# Designing a minibinder against a GntR-type protein

The target is an HTH GntR-type domain-containing protein from Desulfocapsaceae.

Target sequence: MDCMVTKEKKMPSEDLAYAGILKLIYERKFSPGDFLQEEYLSHILGMSRTPINRALSKMNIEGLLERKKKKGCFIPVVTLRDGRKLFTLRAMIEGQVAWEAAQSCTSPLMDRLCEINRQDQKALKDRDDGRYYMANRDFHFLLAESANNRYLERVSKQLFHQASIYIFFYDSFYTSTKKSAIYTPEQHEVILQCIKDRNADAARVAMEEHIIHTMKMFGSVD

Starting binder sequence: MRRRRRQRREKRRLLRELERDMDELIELFGRNRDGIPEFVREEVELANVARQRLRELLRKPGGISLKTWRAIAQALRRRFRDIKDELEES

The two are predicted to dock like this:
Amino acid sequence: MDCMVTKEKKMPSEDLAYAGILKLIYERKFSPGDFLQEEYLSHILGMSRTPINRALSKMNIEGLLERKKKKGCFIPVVTLRDGRKLFTLRAMIEGQVAWEAAQSCTSPLMDRLCEINRQDQKALKDRDDGRYYMANRDFHFLLAESANNRYLERVSKQLFHQASIYIFFYDSFYTSTKKSAIYTPEQHEVILQCIKDRNADAARVAMEEHIIHTMKMFGSVD
Amino acid sequence: MRRRRRQRREKRRLLRELERDMDELIELFGRNRDGIPEFVREEVELANVARQRLRELLRKPGGISLKTWRAIAQALRRRFRDIKDELEES
């Protein structure tokens, strides 16, 4: 009597919820300190609360969002001082990712990295903030995977998620493009060339410089 | 090959320019020490580490292309200029 046959293939609704919530964040529909209320998100995304809750929990575990007991997930309130500390650590960790990737990256992974960087360049040219963020994340994540070191991969991905708040809310590239040179796809190309050359020490330096440059884009405030 | 010798000389020239830029930063840092924000001091320290790593890269056998070397060196020179501007503003 209560036997329910589920014949229909469900979409990966947690992934859709994640993408939808992320889009709201990088479109700045929320501000630092705002709580991401499940009922509100359910309403505006047209999704049930279950996949919303799962996506929020994933974002919290990843470090993109923080959680307050009994209030839920919120966008972290950050300072530029703490951001410099975060990006300094990120440079050290991702420099090691590049060093190890220079020794372990395969030709198929290199081809995928090059394609991601072309997508990054196109998104930048098109002024598509969402695609630019996603291509940049995909580049760093796939590079971390190519290092073949699961501990390094996990830490570097978590640092990237934490850094994303600074990208979304403090990156002067999207607010002050007239004076800034945008070097990210070119910097990625230098890193990839070092890895193609199997020069681990050069790959480390190129990555460290890339991350520190990104940090400097946030540090020219006030 | 003659191209290789020329490229090595150019790499060394770029390194010497970076060394002079770093020396200037160290001197400015010393003159303004008490008034320098903590984050600027940290930036000078990180820049010095990066410079030291570039010096070691030049000493190693095996290839980094002049194009790649130049791109890294130019990025560091830009960072040194930004730090220099911060030191002069303080």
């Amino acid at each position: 009597m209560d036997c329910m046959v589920t014949k229909e293939k469900k979409m990966p609704s947690e992934d859709l919820a994640y993408a939808g919530i992320l889009k709201l964040i990088y479109e700045r529909k929320f501000s630092p300190g705002d709580f991401l209320q499940e009922e509100y998100l359910s309403h505006i995304l047209g999704m049930s609360r279950t996949p919303i809750n799962r996506a929020l929990s994933k974002m919290n575990i990843e470090g993109l969002l923080e959680r307050k007991k009994k209030k839920g997930c919120f966008i972290p309130v950050v300072t530029l001082r703490d951001g410099r500390k975060l990006f300094t650590l990120r440079a050290m960790i991702e420099g090691q990712v590049a060093w190890e990737a220079a020794q372990s990256c395969t030709s198929p992974l290199m081809d995928r990295l090059c394609e991601i960087n072309r997508q990054d360049q196109k998104a930048l040219k098109d002024r598509d903030d969402g695609r630019y963020y996603m291509a940049n994340r995909d580049f760093h994540f796939l590079l971390a995977e190519s290092a073949n070191n699961r501990y390094l991969e996990r830490v570097s991905k978590q640092l990237f998620h934490q850094a994303s708040i600074y990208i979304f809310f403090y990156d002067s590239f999207y607010t002050s493009t007239k004076k800034s040179a945008i070097y990210t796809p070119e910097q990625h190309e230098v890193i990839l060339q070092c890895i193609k050359d199997r020069n681990a020490d050069a790959a480390r330096v190129a990555m460290e410089e890339h991350i520190i440059h990104t940090m400097k884009m946030f540090g020219s405030v006030d | 090959m003659r191209r290789r010798r020329r490229q090595r000389r150019e790499k060394r020239r770029l390194l010497r320019e970076l060394e002079r830029d770093m020396d200037e930063l160290i001197e400015l840092f010393g003159r303004n020490r008490d008034g320098i924000p903590e984050f600027v001091r940290e930036e000078v320290e990180l820049a010095n580490v990066a410079r030291q790593r570039l010096r070691e890269l030049l000493r190693k056998p095996g290839g980094i292309s002049l194009k790649t070397w130049r791109a890294i060196a130019q990025a560091l020179r830009r960072r040194f200029r930004d730090i220099k501007d911060e030191l002069e503003e303080s």

All structures and effects described here come from computation, and none has been confirmed by experiment.

## L76Y

L76Y is strongly disfavored by the calculation. Leu76, in the binder's third helix, rests against target Glu209, whereas the tyrosine variant has no reliable binding pose. The larger, rigid ring may not fit the available space.

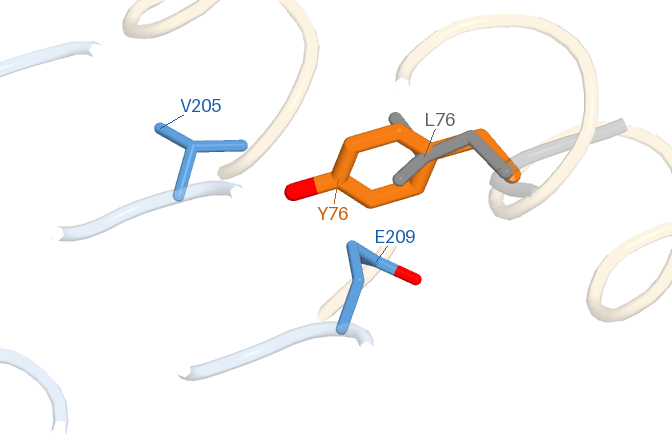
L76Y overlaid on the parent's pose near target Val205 and Glu209, with the old side chain gray, the new one orange and target residues blue. Throughout, dashed lines are the polar contacts of just the one model drawn; the text follows the consensus of the predictions, so the two can differ.

## R20A, F39H, R53A and I64K

Together, R20A, F39H, R53A and I64K are expected to reduce affinity sharply. In the binder's second helix, Phe39 lies against target Arg84, while Arg53 contacts target Val205 and forms a salt bridge with Glu208. Binder Ile64, in a loop, only grazes the target, and Arg20, in the first helix, has no consistent contact. The variant cannot be placed with confidence, and no single substitution can be blamed.

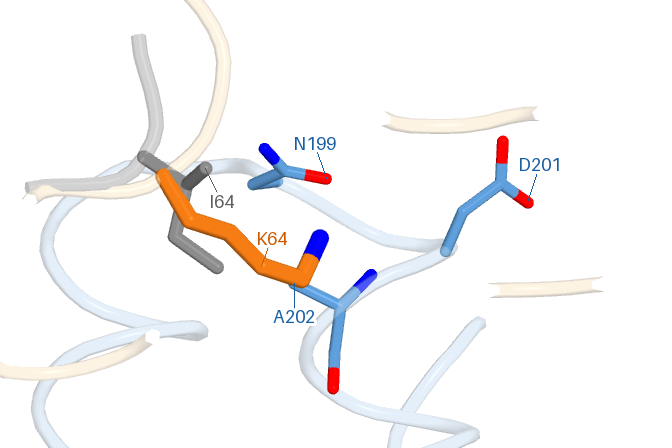
I64K overlaid on the parent's pose, with target Asn199, Asp201 and Ala202.

## E43F

Predicted affinity falls with E43F. Glu43, in the binder's second helix, forms a salt bridge with target Lys216. Phenylalanine removes that charge and puts a bulky nonpolar ring in a polar setting, either of which could explain why the pose becomes uncertain.

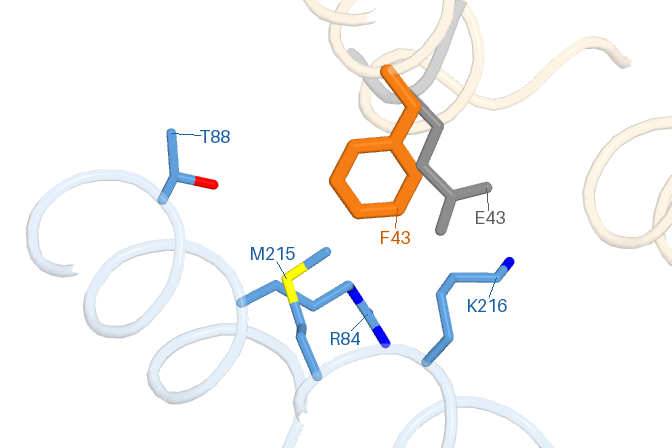
E43F overlaid on the parent's pose, with target Arg84, Thr88, Met215 and Lys216.

## E43I, L54T, L57M and L76I

The combination of E43I, L54T, L57M and L76I is predicted to be very harmful. It removes the charge that pairs with target Lys216 and reshapes the binder leucines near target Val205 (Leu54), Asp201 and Ala202 (Leu57), and Glu209 (Leu76). No dependable pose remains to show which change matters most.

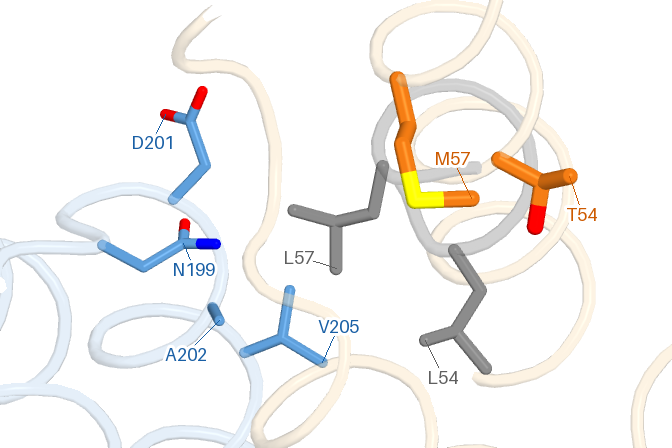
L57M and L54T overlaid on the parent's pose, with target Asp201, Ala202 and Val205.

## E86M

E86M is expected to hurt. Glu86, in the binder's third helix, also pairs with target Lys216. Neutral methionine cannot form a salt bridge, and the variant's placement is unclear. As with E43F, the result suggests that this parent sequence benefits from acidic groups near the lysine.

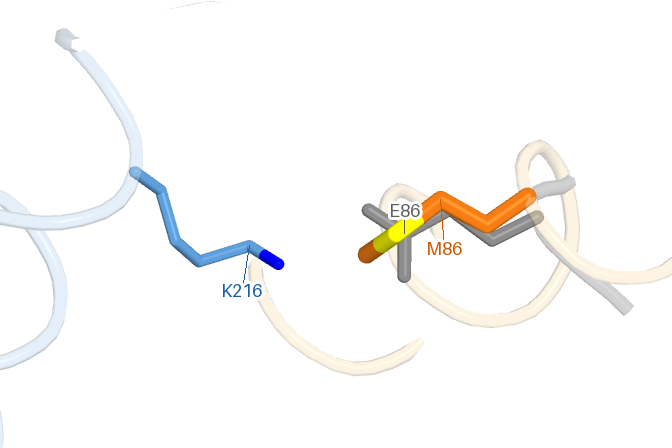
E86M beside target Lys216.

## D82Q

With D82Q, predicted affinity falls steeply and no trustworthy pose emerges. Asp82, in the binder's third helix, lies against target Lys216 without a salt bridge. Glutamine may weaken the general attraction to the lysine, although this modest contact hardly explains so large an effect.

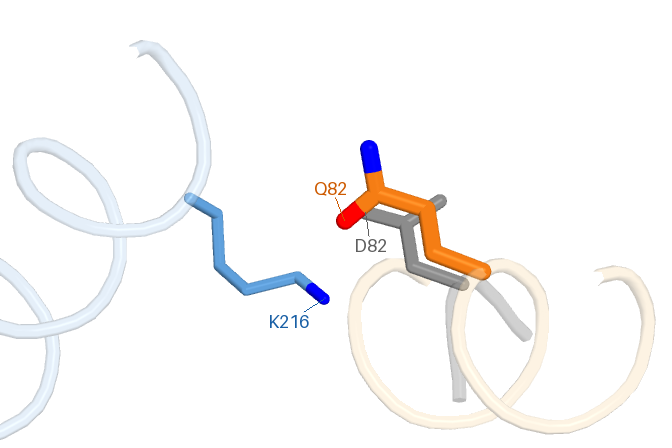
D82Q overlaid on the parent's pose, with target Lys216.

## F39H

F39H on its own is favored by the calculation and becomes the new parent sequence. Binder His39 sits against target Arg84, just as phenylalanine does, so the contacts do not explain the gain. A smaller ring that is flat but polar may be a better neighbor for arginine. A substitution can evidently be useful alone even though it appears in a disfavored combination.

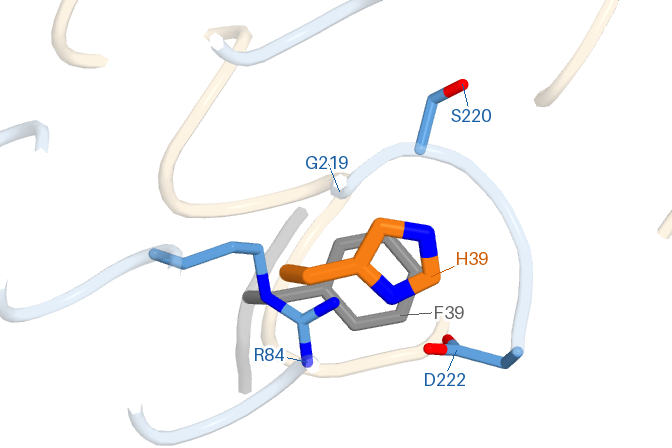
F39H with target Arg84, Gly219, Ser220 and Asp222.

## H39F and L57R

Pairing H39F with L57R is expected to hurt badly, and the pose becomes unreliable. The first substitution undoes the preceding gain. The second replaces binder Leu57, which lies on target Asp201 and Ala202, with a long, charged side chain. Arginine could in principle pair with the aspartate, but may suit the alanine surface poorly; its effect is not isolated here.

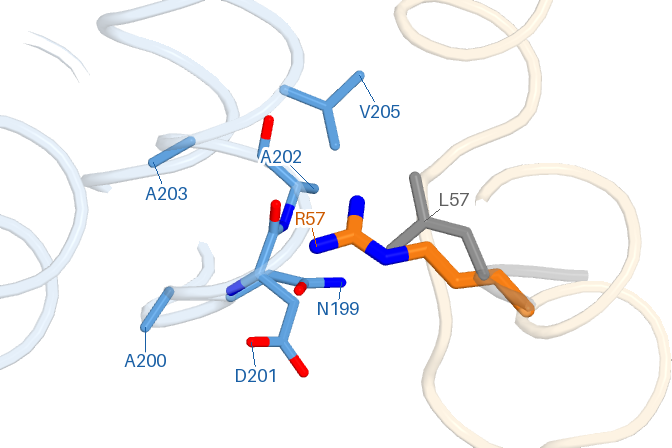
L57R overlaid on the parent's pose, with target Asn199, Asp201, Ala202 and Val205.

## I64Q and T68M

The calculation strongly disfavors I64Q with T68M. Binder Ile64 brushes target Asn199 and Ala202, and Thr68, in the third helix, lightly touches target Val190, Gln193 and Cys194. These faint contacts do not explain why the variant has no convincing pose. Crowding by methionine or an altered loop shape are possibilities.

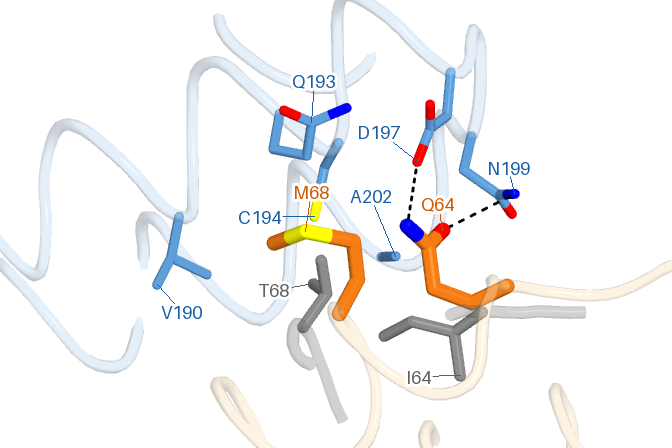
T68M and I64Q with target Val190, Gln193, Cys194, Asn199 and Ala202.

## I72V and E86D

Predicted affinity drops when I72V and E86D shorten two side chains in the binder's third helix. Ile72 covers target Val190 and Ala206, whereas valine contacts Val205 instead. Binder Asp86 keeps the salt bridge to target Lys216, and Thr68 gains a contact with target Cys194 and a hydrogen bond to Asp197. Poorer filling of the nonpolar patch at position 72 is a plausible cause, although E86D may contribute.

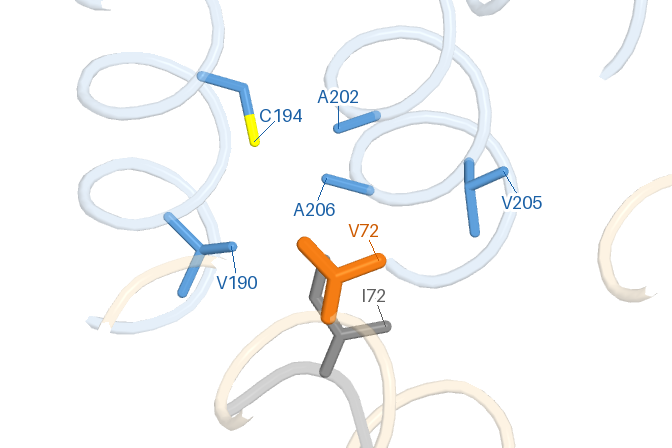
I72V with target Val190, Ala202, Val205 and Ala206.

## L57I and A75M

L57I with A75M is expected to enhance affinity greatly, and this variant becomes the parent sequence. Binder Ile57 retains the contacts with target Asp201 and Ala202 and adds Val205. In the binder's third helix, Ala75 scarcely reaches target Glu209, but methionine extends across Gln187, Val190, Ala206, Glu209 and His210. Meanwhile, binder Arg78 gains a salt bridge with target Glu186, and Ile72 loses contact with Val190.

A long, flexible, nonpolar side chain appears well suited to the space that alanine leaves empty. That makes Met75 an attractive explanation, but neither substitution is tested alone.

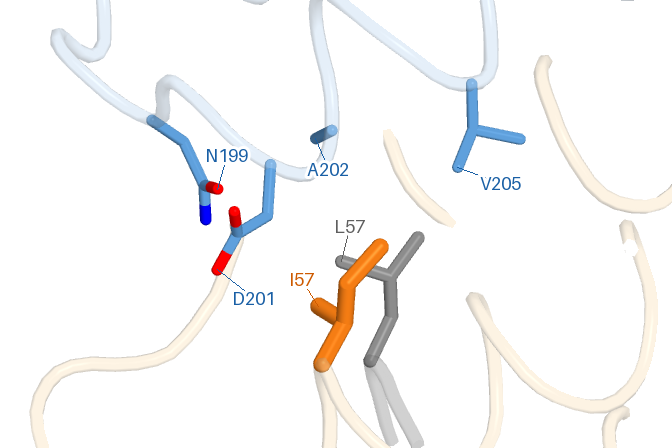
L57I with target Asn199, Asp201, Ala202 and Val205.

## L46H, S65P, I72L and R79A

The set L46H, S65P, I72L and R79A is predicted to be helpful and is carried forward as the parent sequence. In the binder's second helix, His46 settles against target Thr88 and Ile212, which leucine only skims in the preceding design. Binder Pro65 makes firmer contact with target Asp197 than serine does and may stiffen its loop. Binder Leu72 adds target Val205 to its contacts with Ala202 and Ala206, and Thr68 now leans on target Gln193 and Asp197.

There are losses too. Binder Ala79 gives up arginine's salt bridge with target Glu209 and its packing against Ile212 and Lys216, while binder Glu43 and Glu86 lose their salt bridges to Lys216. Closer packing elsewhere seems to outweigh these losses, though the credit belongs to the whole set.

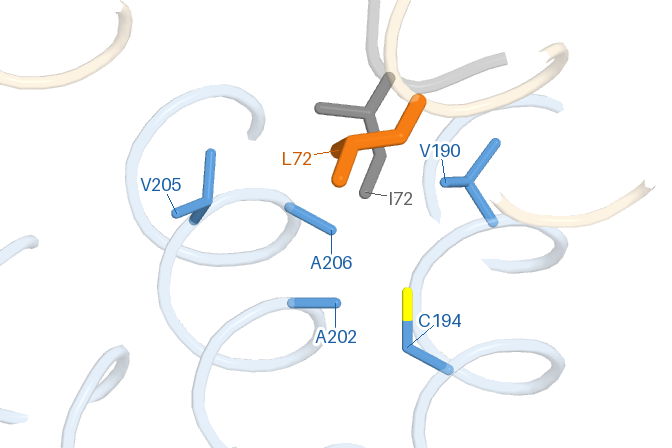
I72L with target Val190, Ala202, Val205 and Ala206.

## R53D, A71I, L76M and I83Y

Taken together, R53D, A71I, L76M and I83Y are predicted to be harmless but bring no clear gain, so the parent sequence stays. Binder Asp53 avoids arginine's like-charge encounter with target Arg204, but trades the Glu208 salt bridge for a like-charge encounter of its own. Binder Ile71 reaches target Gln193 as well as Val190, and Met76 reaches Val205 as well as Glu209. Binder Tyr83 hydrogen bonds to target Glu209 and the backbone of His213, where isoleucine only grazes Lys216. Binder Leu72 loses contact with target Ala202. Gains and costs may cancel; added contacts alone do not guarantee improvement.

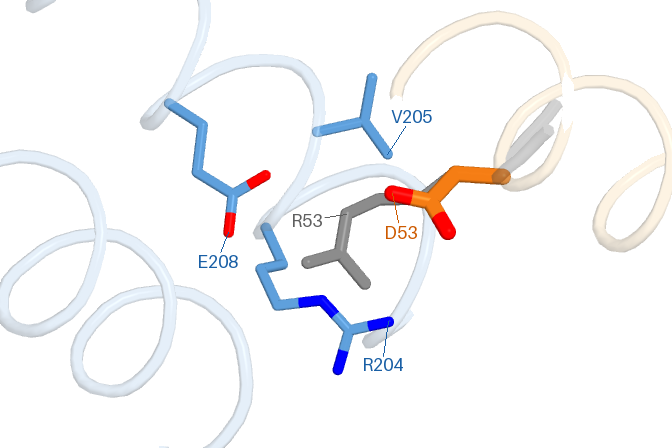
R53D with target Arg204, Val205 and Glu208.

## E43L, L54M, L72E and R78K

Predicted affinity plunges with E43L, L54M, L72E and R78K, and the pose is no longer well defined. Binder Leu72 occupies the nonpolar patch of target Ala202, Val205 and Ala206, where burying a glutamate would probably be costly. However, the other substitutions also alter contacts with the target: Glu43 with Lys216, Leu54 with Val205, and Arg78 with Tyr183 and Glu186. Any of them could share the blame.

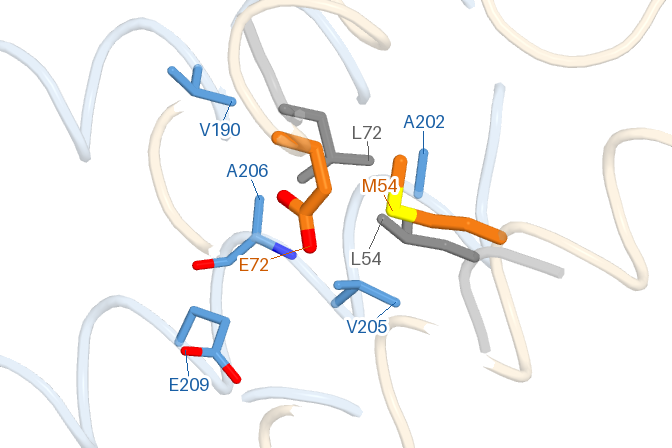
L72E and L54M overlaid on the parent's pose, with target Ala202, Val205 and Ala206.

## L76I

L76I alone is expected to reduce affinity. Binder Ile76 still touches target Glu209, but binder Met75 loses contact with target His210, and Thr68 no longer packs against Asp197. Branching close to the backbone may shift the helix. With tyrosine also disfavored and methionine tolerated within a combination, this position seems to prefer a flexible side chain of about leucine's size.

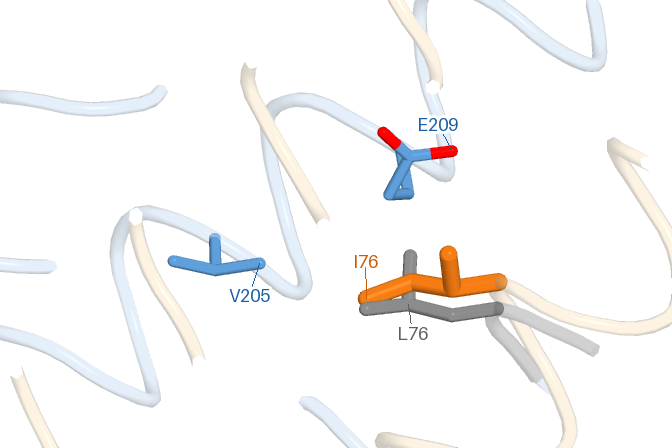
L76I with target Val205 and Glu209.

## A50R and W69N

A50R combined with W69N is predicted to be highly harmful. In the binder's second helix, Ala50 barely reaches target Glu209, whereas arginine forms a salt bridge with it and contacts Glu208. The Lys216 salt bridges also return. However, binder His46 loses target Ile212, and Thr68 loses its Cys194 contact and Asp197 hydrogen bond. Neither residue at binder position 69 touches the target consistently. Arginine may wedge the surfaces apart, or removing tryptophan may loosen the binder's own fold.

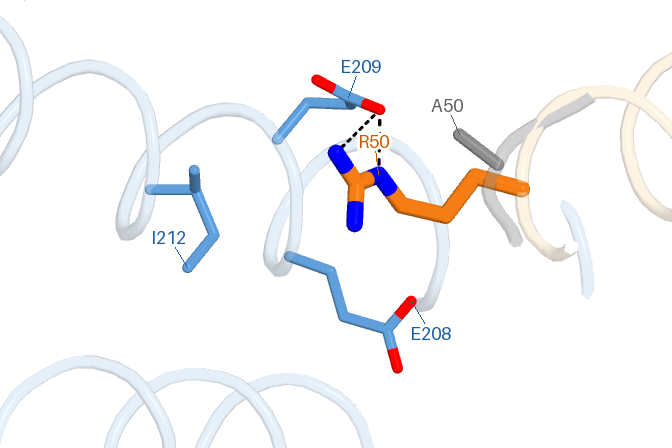
A50R with target Glu208, Glu209 and Ile212.

## P65E and A71D

Predicted affinity is essentially unchanged by P65E with A71D, and the parent sequence is retained. Binder Glu65 stays against target Asp197 and adds a hydrogen bond through its own backbone, which proline cannot donate. Binder Asp71 exchanges alanine's contact with target Val190 for a hydrogen bond to Gln193, and Leu76 gains contact with target Val205. These positions appear to accept polar alternatives, at least as a pair.

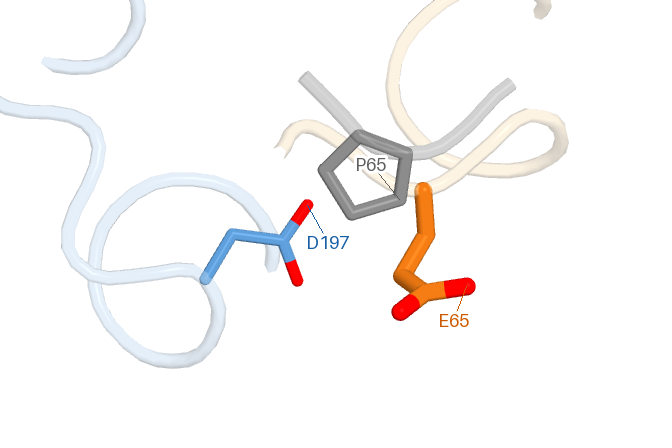
P65E beside target Asp197.

## The final design

The best design carries F39H, L46H, L57I, S65P, I72L, A75M and R79A. The calculation favors it greatly over the starting sequence and gives it a confident interface.

Final binder sequence: MRRRRRQRREKRRLLRELERDMDELIELFGRNRDGIPEHVREEVEHANVARQRLREILRKPGGIPLKTWRALAQMLRRAFRDIKDELEES

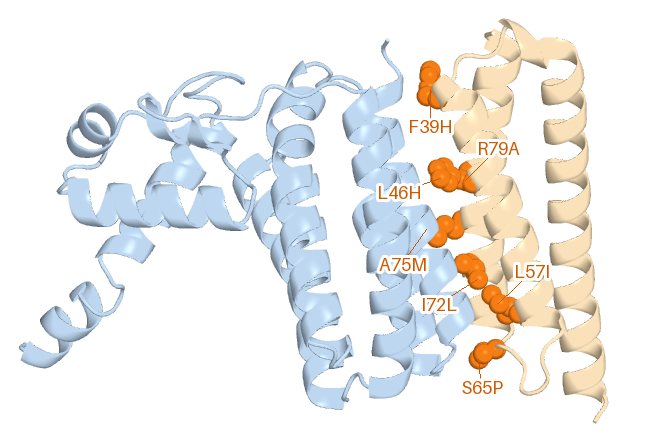
The final complex, with the target pale blue, the binder pale orange and side chains that differ from the start as orange spheres.

## What the predictions favor

The predictions favor nonpolar side chains from the binder's second and third helices covering target Val190, Ala202, Val205 and Ala206. Binder Leu54, Ile57 and Leu72 provide aliphatic packing, and Met75 supplies the reach to extend toward target Gln187 and His210. Leucine at binder position 76 is preferred over isoleucine or tyrosine. Histidine is favored over phenylalanine at position 39, against target Arg84, and binder His46 and Thr68 fit the partly polar surfaces around target Thr88 and Asp197.

Complementary charges surround this center. Binder Glu38, Glu42, Arg53, Lys60 and Arg78 pair with target Arg81, Arg84, Glu208, Asp201 and Glu186, respectively, though none is tested alone. Acidic residues at binder positions 43, 82 and 86 are favored in the starting design and worth retaining, even though the final design has no salt bridge to target Lys216.

The calculations argue against trading close packing for extra salt bridges. Charge at binder positions 57 and 72, a shorter side chain at 72, and long ones at 50 and 68 all warrant caution, although that evidence comes only from combined substitutions.